The surface our binder covers is made of two neighbouring loops, with the helix ends and strands beside them, and it offers a mix of nonpolar side chains and exposed backbone. It belongs to a zeta toxin domain-containing protein from Micrococcaceae.

Here is the target: MALDLPRQSQFFVDECKAKGYYLVATIATSASLNVIRTELKAGRHRGTDYVHFVRERDAVRNRFIDIMLDCQLTSIIYASSANRHVLARESCIHAMLDDIVAEGIRALTIESDASIDAADRRIIAKRLKELRYADLRYVHRGKKEEPLLWASDAIAWCYNREGNWRKKITPLILDVRSC

And here is the starting design, a 76-residue minibinder with two helices: NSLLSILERITFLKSMLAKYRAKYAAASSSSASSSSSSSSSSDEEEEIEMYKFSIKYYERAIPKALKKFEKALKKQ

This is the structural model for those sequences.
């Protein structure tokens, strides 16, 4: 059903290919972004430029999750069982764009990968034309450039680990979409 | 404004609680009507536990936010 997202929500997207295929979209309002970025940056281990959950100690992971909860971040997980990651990614992007259009979202940030960014642009442009939606600005960014992408990475890692880690981030999950 | 931001947080928390209660009710209703021998039943049990955990989280968070609102009202 409808997500009923706050006005001027933005999507920040990372992918996970560990077991199956997921896109994780973390959502925050434009008005709150600078405060959230400052809080997420405070979650870094000293001497690091960003948070990457697979490489962090559990103390850092727990602190970062608490920061995400305090910031009222929410995430949507787009899951595909398709065998080929290219097809899985396209299906997840389509489902995400359907939500974006339904909710009137105007901003999307995707973690950059030089090998797939051009394909992303073609998929997104074609789908937005099919949906007759012209109001979306989308960009690709490196993970060091956007702390909101660290939140999507954290959700993906915790969700894939199952058990206690998945439970800790469950309040942050708005929905899981099958694509 | 401090009062407005606290009210917005309470609204958000109540919205999320309502969402998870609806998900829990739907999952619990579907589980009760289906065969327990299905291979997908462990995924349904995990979803139900996830929803219950989130419900408890928001049920604890809302009274705390209401208390902050009450304190802010007294100070005006």
């Amino acid at each position: 059903m409808a997500l009923d997202l706050p006005r001027q929500s933005q999507f920040f997207v990372d992918e996970c290919k560990a077991k199956g295929y997921y896109l994780v979209a973390t959502i925050a309002t434009s008005a709150s972004l600078n405060v959230i970025r400052t809080e997420l940056k405070a979650g870094r281990h000293r001497g690091t430029d960003y948070v990457h959950f697979v490489r962090e100690r559990d103390a850092v992971r727990n602190r970062f999750i608490d920061i995400m909860l305090d910031c009222q971040l929410t995430s949507i997980i787009y899951a595909s069982s398709a065998n080929r990651h290219v097809l899985a990614r396209e299906s997840c992007i389509h489902a995400m764009l359907d939500d974006i259009v339904a909710e009137g979202i105007r901003a999307l940030t995707i973690e950059s990968d030089a090998s797939i960014d051009a394909a992303d642009r073609r998929i997104i442009a074609k789908r937005l034309k099919e949906l007759r939606y012209a109001d979306l600005r989308y960009v690709h960014r490196g993970k060091k450039e956007e702390p909101l992408l660290w939140a999507s990475d954290a959700i993906a890692w915790c969700y894939n680990r199952e058990g206690n880690w998945r439970k800790k981030i469950t309040p942050l999950i708005l929905d899981v979409r099958s694509c | 404004n401090s009062l407005l931001s606290i009210l917005e947080r309470i609204t958000f928390l109540k919205s999320m609680l309502a969402k998870y209660r609806a998900k829990y009710a739907a999952a619990s209703s579907s589980s009760a009507s289906s065969s327990s021998s299905s291979s997908s039943s462990s995924d349904e049990e995990e979803e139900i536990e996830m929803y219950k955990f989130s419900i408890k989280y928001y049920e604890r968070a809302i009274p705390k936010a209401l208390k902050k609102f009450e304190k802010a009202l007294k100070k005006q």

Every structure and every change in binding you will see is a computed prediction, unconfirmed by measurement.

We begin with binder Tyr20 to Met, Phe53 to Tyr and Tyr57 to Ile. This variant loses predicted affinity, so the start remains the running best. Tyr20, on the first helix, hydrogen-bonds to the backbone of target Thr170 and Ile173, while Phe53 and Tyr57, on the second, both rest against target Pro171. The variant has no reliable pose, but losing two aromatic rings may cost it packing.

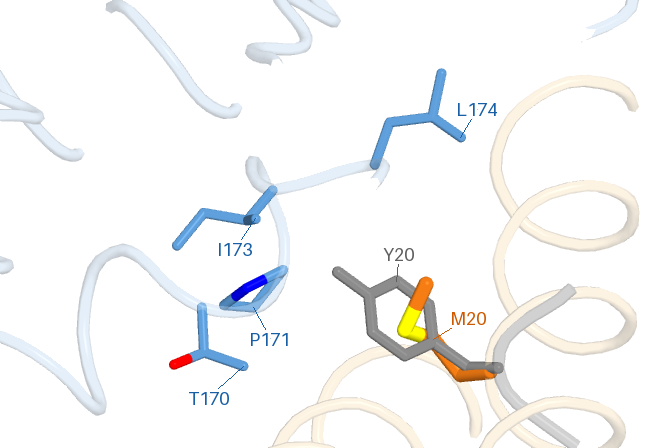
Tyr20 to Met near target Thr170, Pro171, Ile173 and Leu174, with the old side chain gray, the new one orange and the target's residues blue. Throughout, dashed lines are the polar contacts of just the one model drawn; the text follows the consensus of the predictions, so the two can differ.

With Lys23 to Met, Phe53 to Tyr and Tyr57 to Val, the binder plausibly binds worse in the prediction. Its placement is again uncertain. Methionine cannot form Lys23's salt bridge with target Asp175, and valine is probably too short to cover target Leu69 and Pro171 as Tyr57 does.

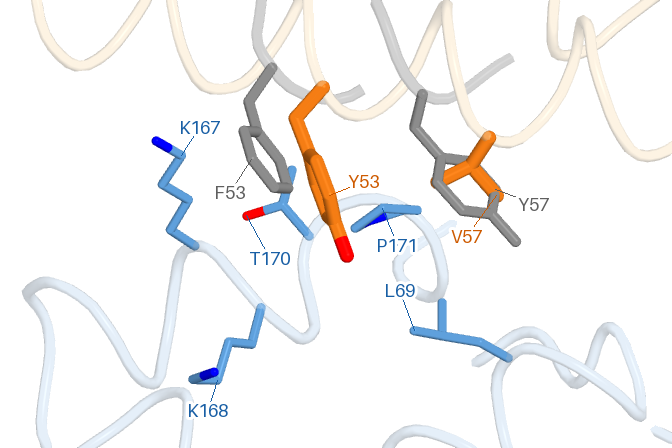
Phe53 to Tyr and Tyr57 to Val, with target Leu69, Lys167 and Pro171.

Next, Ser29 to Ala with Met50 to Asn is predicted to be strongly affinity-enhancing, and becomes the running best. Position 29 makes no lasting contact either way. On the second helix, Met50 lies against target Thr170, and the smaller, polar Asn50 contacts Lys167 as well. Binder Glu46 gains a hydrogen bond to the backbone of target Gly163, and Phe53 reaches target Lys168. The helix may sit more snugly, though we cannot credit either mutation alone.

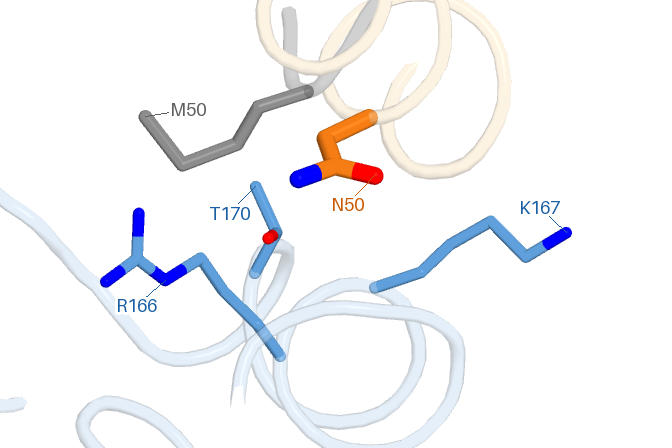
Met50 to Asn beside target Arg166, Lys167 and Thr170.

Carrying Met16 to Ala and Glu49 to Asp, the binder forms a far weaker predicted interaction than the running best. No dependable pose emerges. Glu49 has no regular partner, but Met16 leans on target Leu174, so I suspect alanine leaves a nonpolar gap.

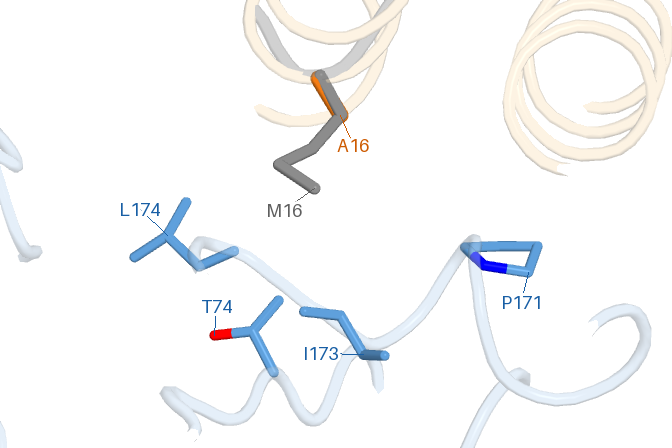
Met16 to Ala near target Thr74 and Leu174, with the variant laid onto the earlier pose.

The variant with Arg9 to Asn, Phe12 to Thr and Lys23 to Met loses a great deal of predicted affinity. These first-helix residues normally hydrogen-bond to target Gln72, pack against Thr74 and pair with Asp175, respectively. The variant cannot be placed with confidence, perhaps because it gives up reach, bulk and charge together.

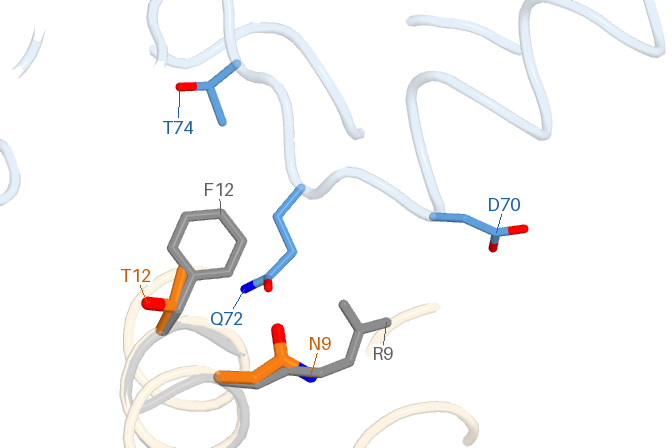
Arg9 to Asn and Phe12 to Thr near target Asp70, Gln72 and Thr74, laid onto the earlier pose.

With Phe12 to Leu and Lys23 to Ile, modelled binding is much worse. The binder shifts: Leu12 merely grazes target Asp66 where Phe12 met Thr74, and Ile23 finds no partner to replace Asp175. Binder Lys19 and Glu46 also lose contacts. Simply offering nonpolar side chains seems insufficient here.

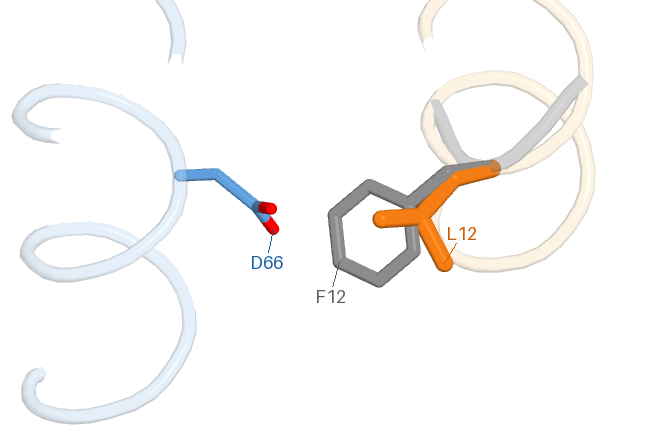
Phe12 to Leu near target Asp66, with the old binder laid onto the new pose.

Glu46 to Ala with Tyr57 to Arg comes out as strongly affinity-reducing in the prediction, and the pose is unresolved. Alanine cannot make Glu46's hydrogen bond to target Gly163, and arginine puts a flexible, charged chain where a ring covered target Leu69 and Pro171. That nonpolar patch probably suits it poorly.

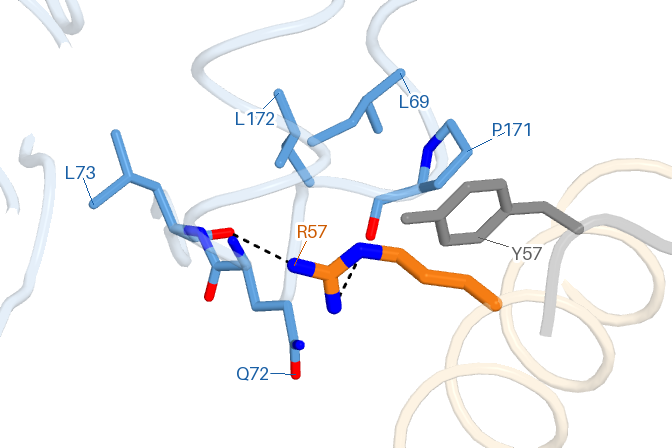
Tyr57 to Arg, with target Leu69, Gln72, Leu73, Pro171 and Leu172.

Carrying Phe12 to Ile and Glu46 to Val, the binder is expected to interact far more weakly than the running best. Without a trustworthy pose, we can only note that the ring against target Thr74 and the group bonding to Gly163 are gone. Both replacements also branch close to the backbone, which helices tend to dislike.

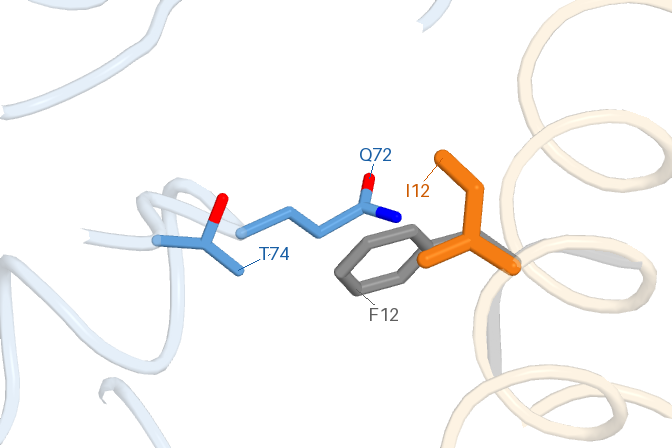
Phe12 to Ile near target Gln72 and Thr74, laid onto the earlier pose.

The Phe12 to Thr and Tyr58 to Phe variant drops sharply in predicted affinity and has no settled pose. Binder Tyr58 both packs on target Pro171 and hydrogen-bonds to its backbone. Phenylalanine keeps the ring without the hydroxyl, but losing Phe12's packing could equally explain the drop.

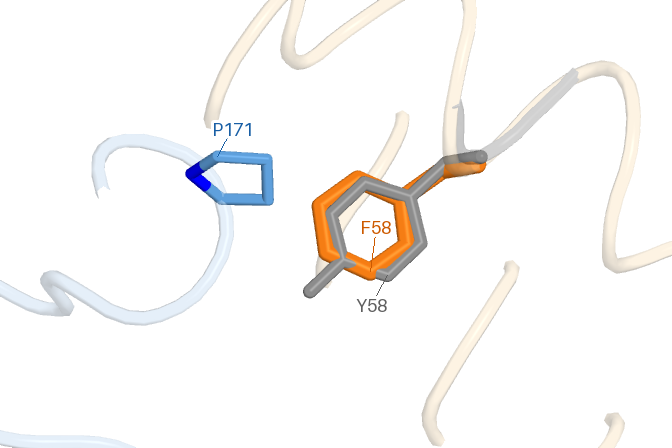
Tyr58 to Phe beside target Pro171, laid onto the earlier pose.

With Arg9 to Glu and Tyr20 to Asn in place, the prediction is for much poorer binding, again with uncertain placement. The residue facing target Gln72 shortens and reverses its charge. Asparagine can hydrogen-bond, but it probably cannot replace the packing of Tyr20's ring on target Thr170 and Pro171.

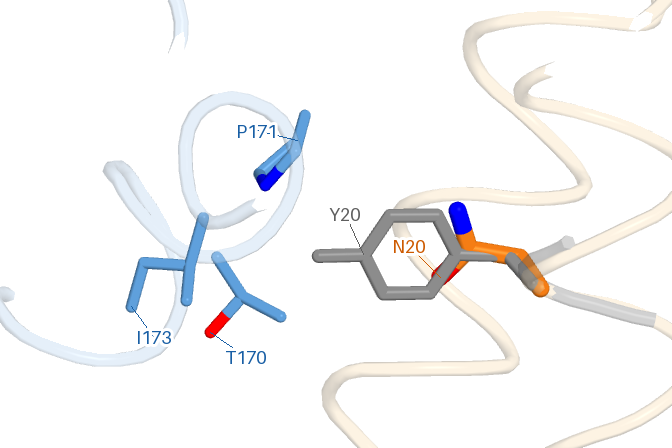
Tyr20 to Asn near target Thr170, Pro171 and Ile173, laid onto the earlier pose.

Now take Glu8 to Asp, Ala65 to Asn and Ala72 to Val. The combination is computed to enhance affinity, and all three are carried forward. None of these binder positions, one on the first helix and two on the second, holds a steady contact before or after, so the contacts do not explain the gain.

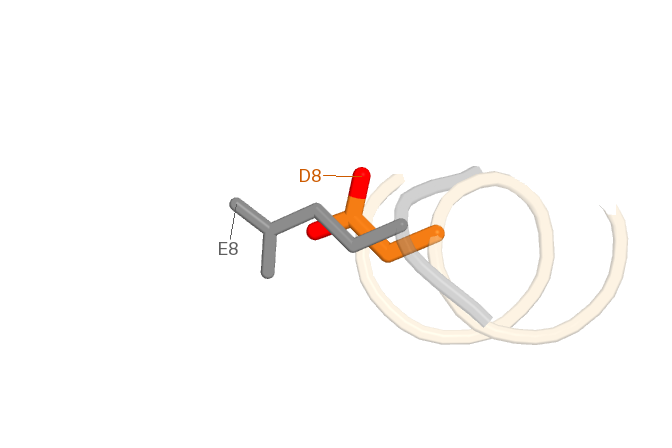
Glu8 to Asp, with no target residue close enough to be drawn.

Carrying Leu13 to His and Tyr20 to Phe, the binder forms a stronger predicted interaction and becomes the running best. Leu13 had no steady contact, whereas His13 brushes target Leu69 and Cys71. Phe20 gives up tyrosine's backbone hydrogen bonds and moves its packing from target Thr170 and Pro171 to Leu174, which suggests that the ring matters more than the hydroxyl.

Other contacts rearrange too. Binder Arg9 trades its hydrogen bond to target Gln72 for a salt bridge with Glu39, Phe12 moves from target Thr74 to Leu73, and Lys19 bonds to the backbone of target Leu3. Binder Glu46 lets go of Gly163. The gain belongs to the two mutations jointly.

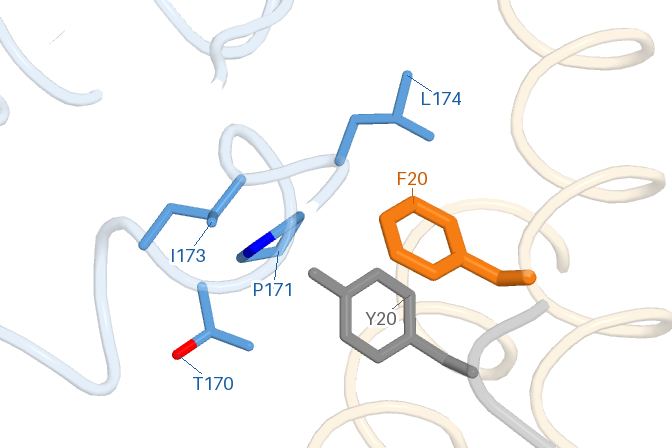
Tyr20 to Phe, with target Thr170, Pro171, Ile173 and Leu174.

The Arg9 to Glu and Tyr58 to Val variant suffers a large loss of predicted affinity. It adopts a different pose, with Glu9 pairing with target Arg132 and Val58 lying against Lys129. In the former pose, glutamate would presumably repel target Glu39, and valine could not hydrogen-bond to Pro171.

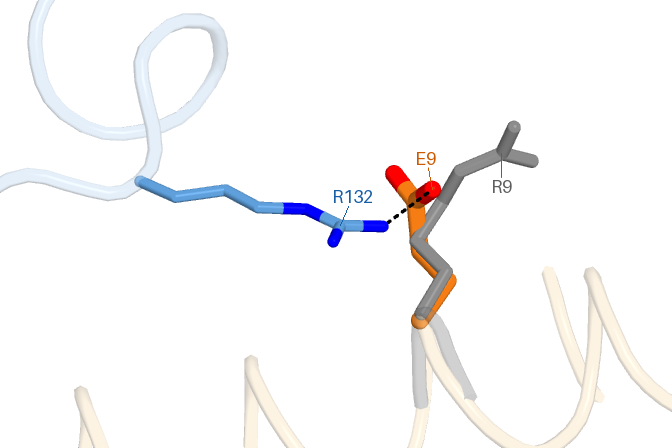
Arg9 to Glu near target Arg132, with the old binder laid onto the new pose.

With Phe12 to Leu and Ser54 to Thr, the binder is modelled to bind far worse. Position 54 only skims target Thr170 and Pro171 either way. Leu12 keeps target Gln72 but loses Leu73, the salt bridge from binder Arg9 disappears, and binder Lys19 and Lys23 stop packing on target Leu174. Phe12's broad ring may help seat the whole first helix.

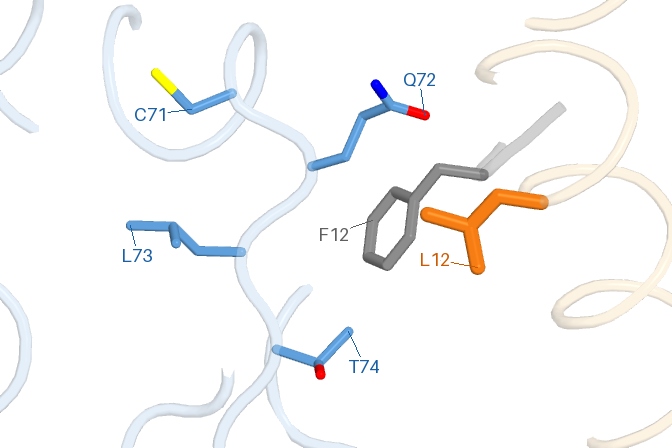
Phe12 to Leu, with target Cys71, Gln72, Leu73 and Thr74.

Arg9 to Trp with Phe53 to Lys is predicted to reduce affinity greatly. The pose shifts, and Trp9 meets target Pro6 and Thr29 instead of Glu39 and Asp70. Lys53 hardly reaches target Lys167 and Pro171, where the ring used to pack, and it brings like charges together. Binder Asp8 gains a salt bridge with target Arg7, but this apparently cannot offset the losses, which include packing by Phe12 and Met16.

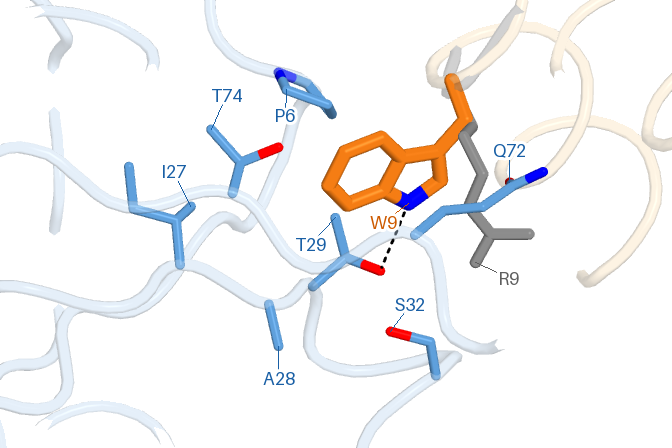
Arg9 to Trp near target Pro6, Thr29, Gln72 and Thr74, with the old binder laid onto the new pose.

The best design overall therefore combines Glu8 to Asp, Leu13 to His, Tyr20 to Phe, Ser29 to Ala, Met50 to Asn, Ala65 to Asn and Ala72 to Val. It has a confidently modelled interface and is predicted to bind far better than the start.

Its sequence is: NSLLSILDRITFHKSMLAKFRAKYAAASASSASSSSSSSSSSDEEEEIENYKFSIKYYERAIPKNLKKFEKVLKKQ

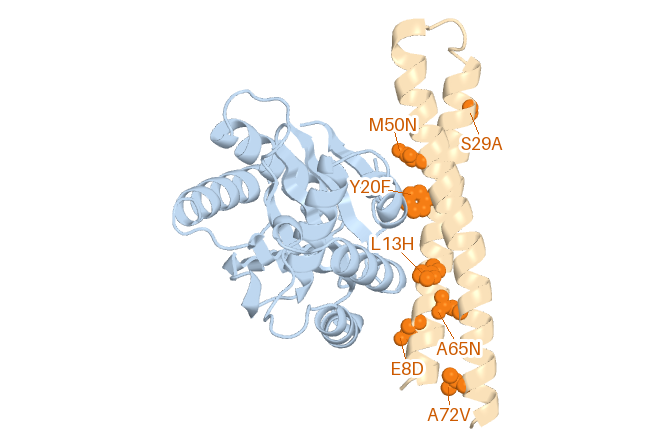
The final complex, with the target pale blue, the binder pale orange and the side chains that differ from the start as orange spheres.

So what does this target want? Since mutations always came in groups, each preference is an inference. On the binder's first helix, the predictions favor nonpolar bulk: Phe12 against target Gln72 and Leu73, Met16 against Thr74, and Phe20 against Leu174. Around these they favor long, positive side chains, with Arg9 pairing with target Glu39, Lys23 pairing with Asp175, and Lys19 bonding to the backbone of Leu3 and Asp4.

On the second helix, they favor aromatic rings at 53, 57 and 58, gathered around target Pro171. The two tyrosines also hydrogen-bond to the backbone of target Leu69 and Pro171, and a compact asparagine at 50 fits beside target Thr170.

What the predictions disfavor is shrinking Met16, removing the positive charge at 9 or 23, or exchanging the interface rings for aliphatic, small polar or charged side chains, even when a shifted binder finds new contacts elsewhere.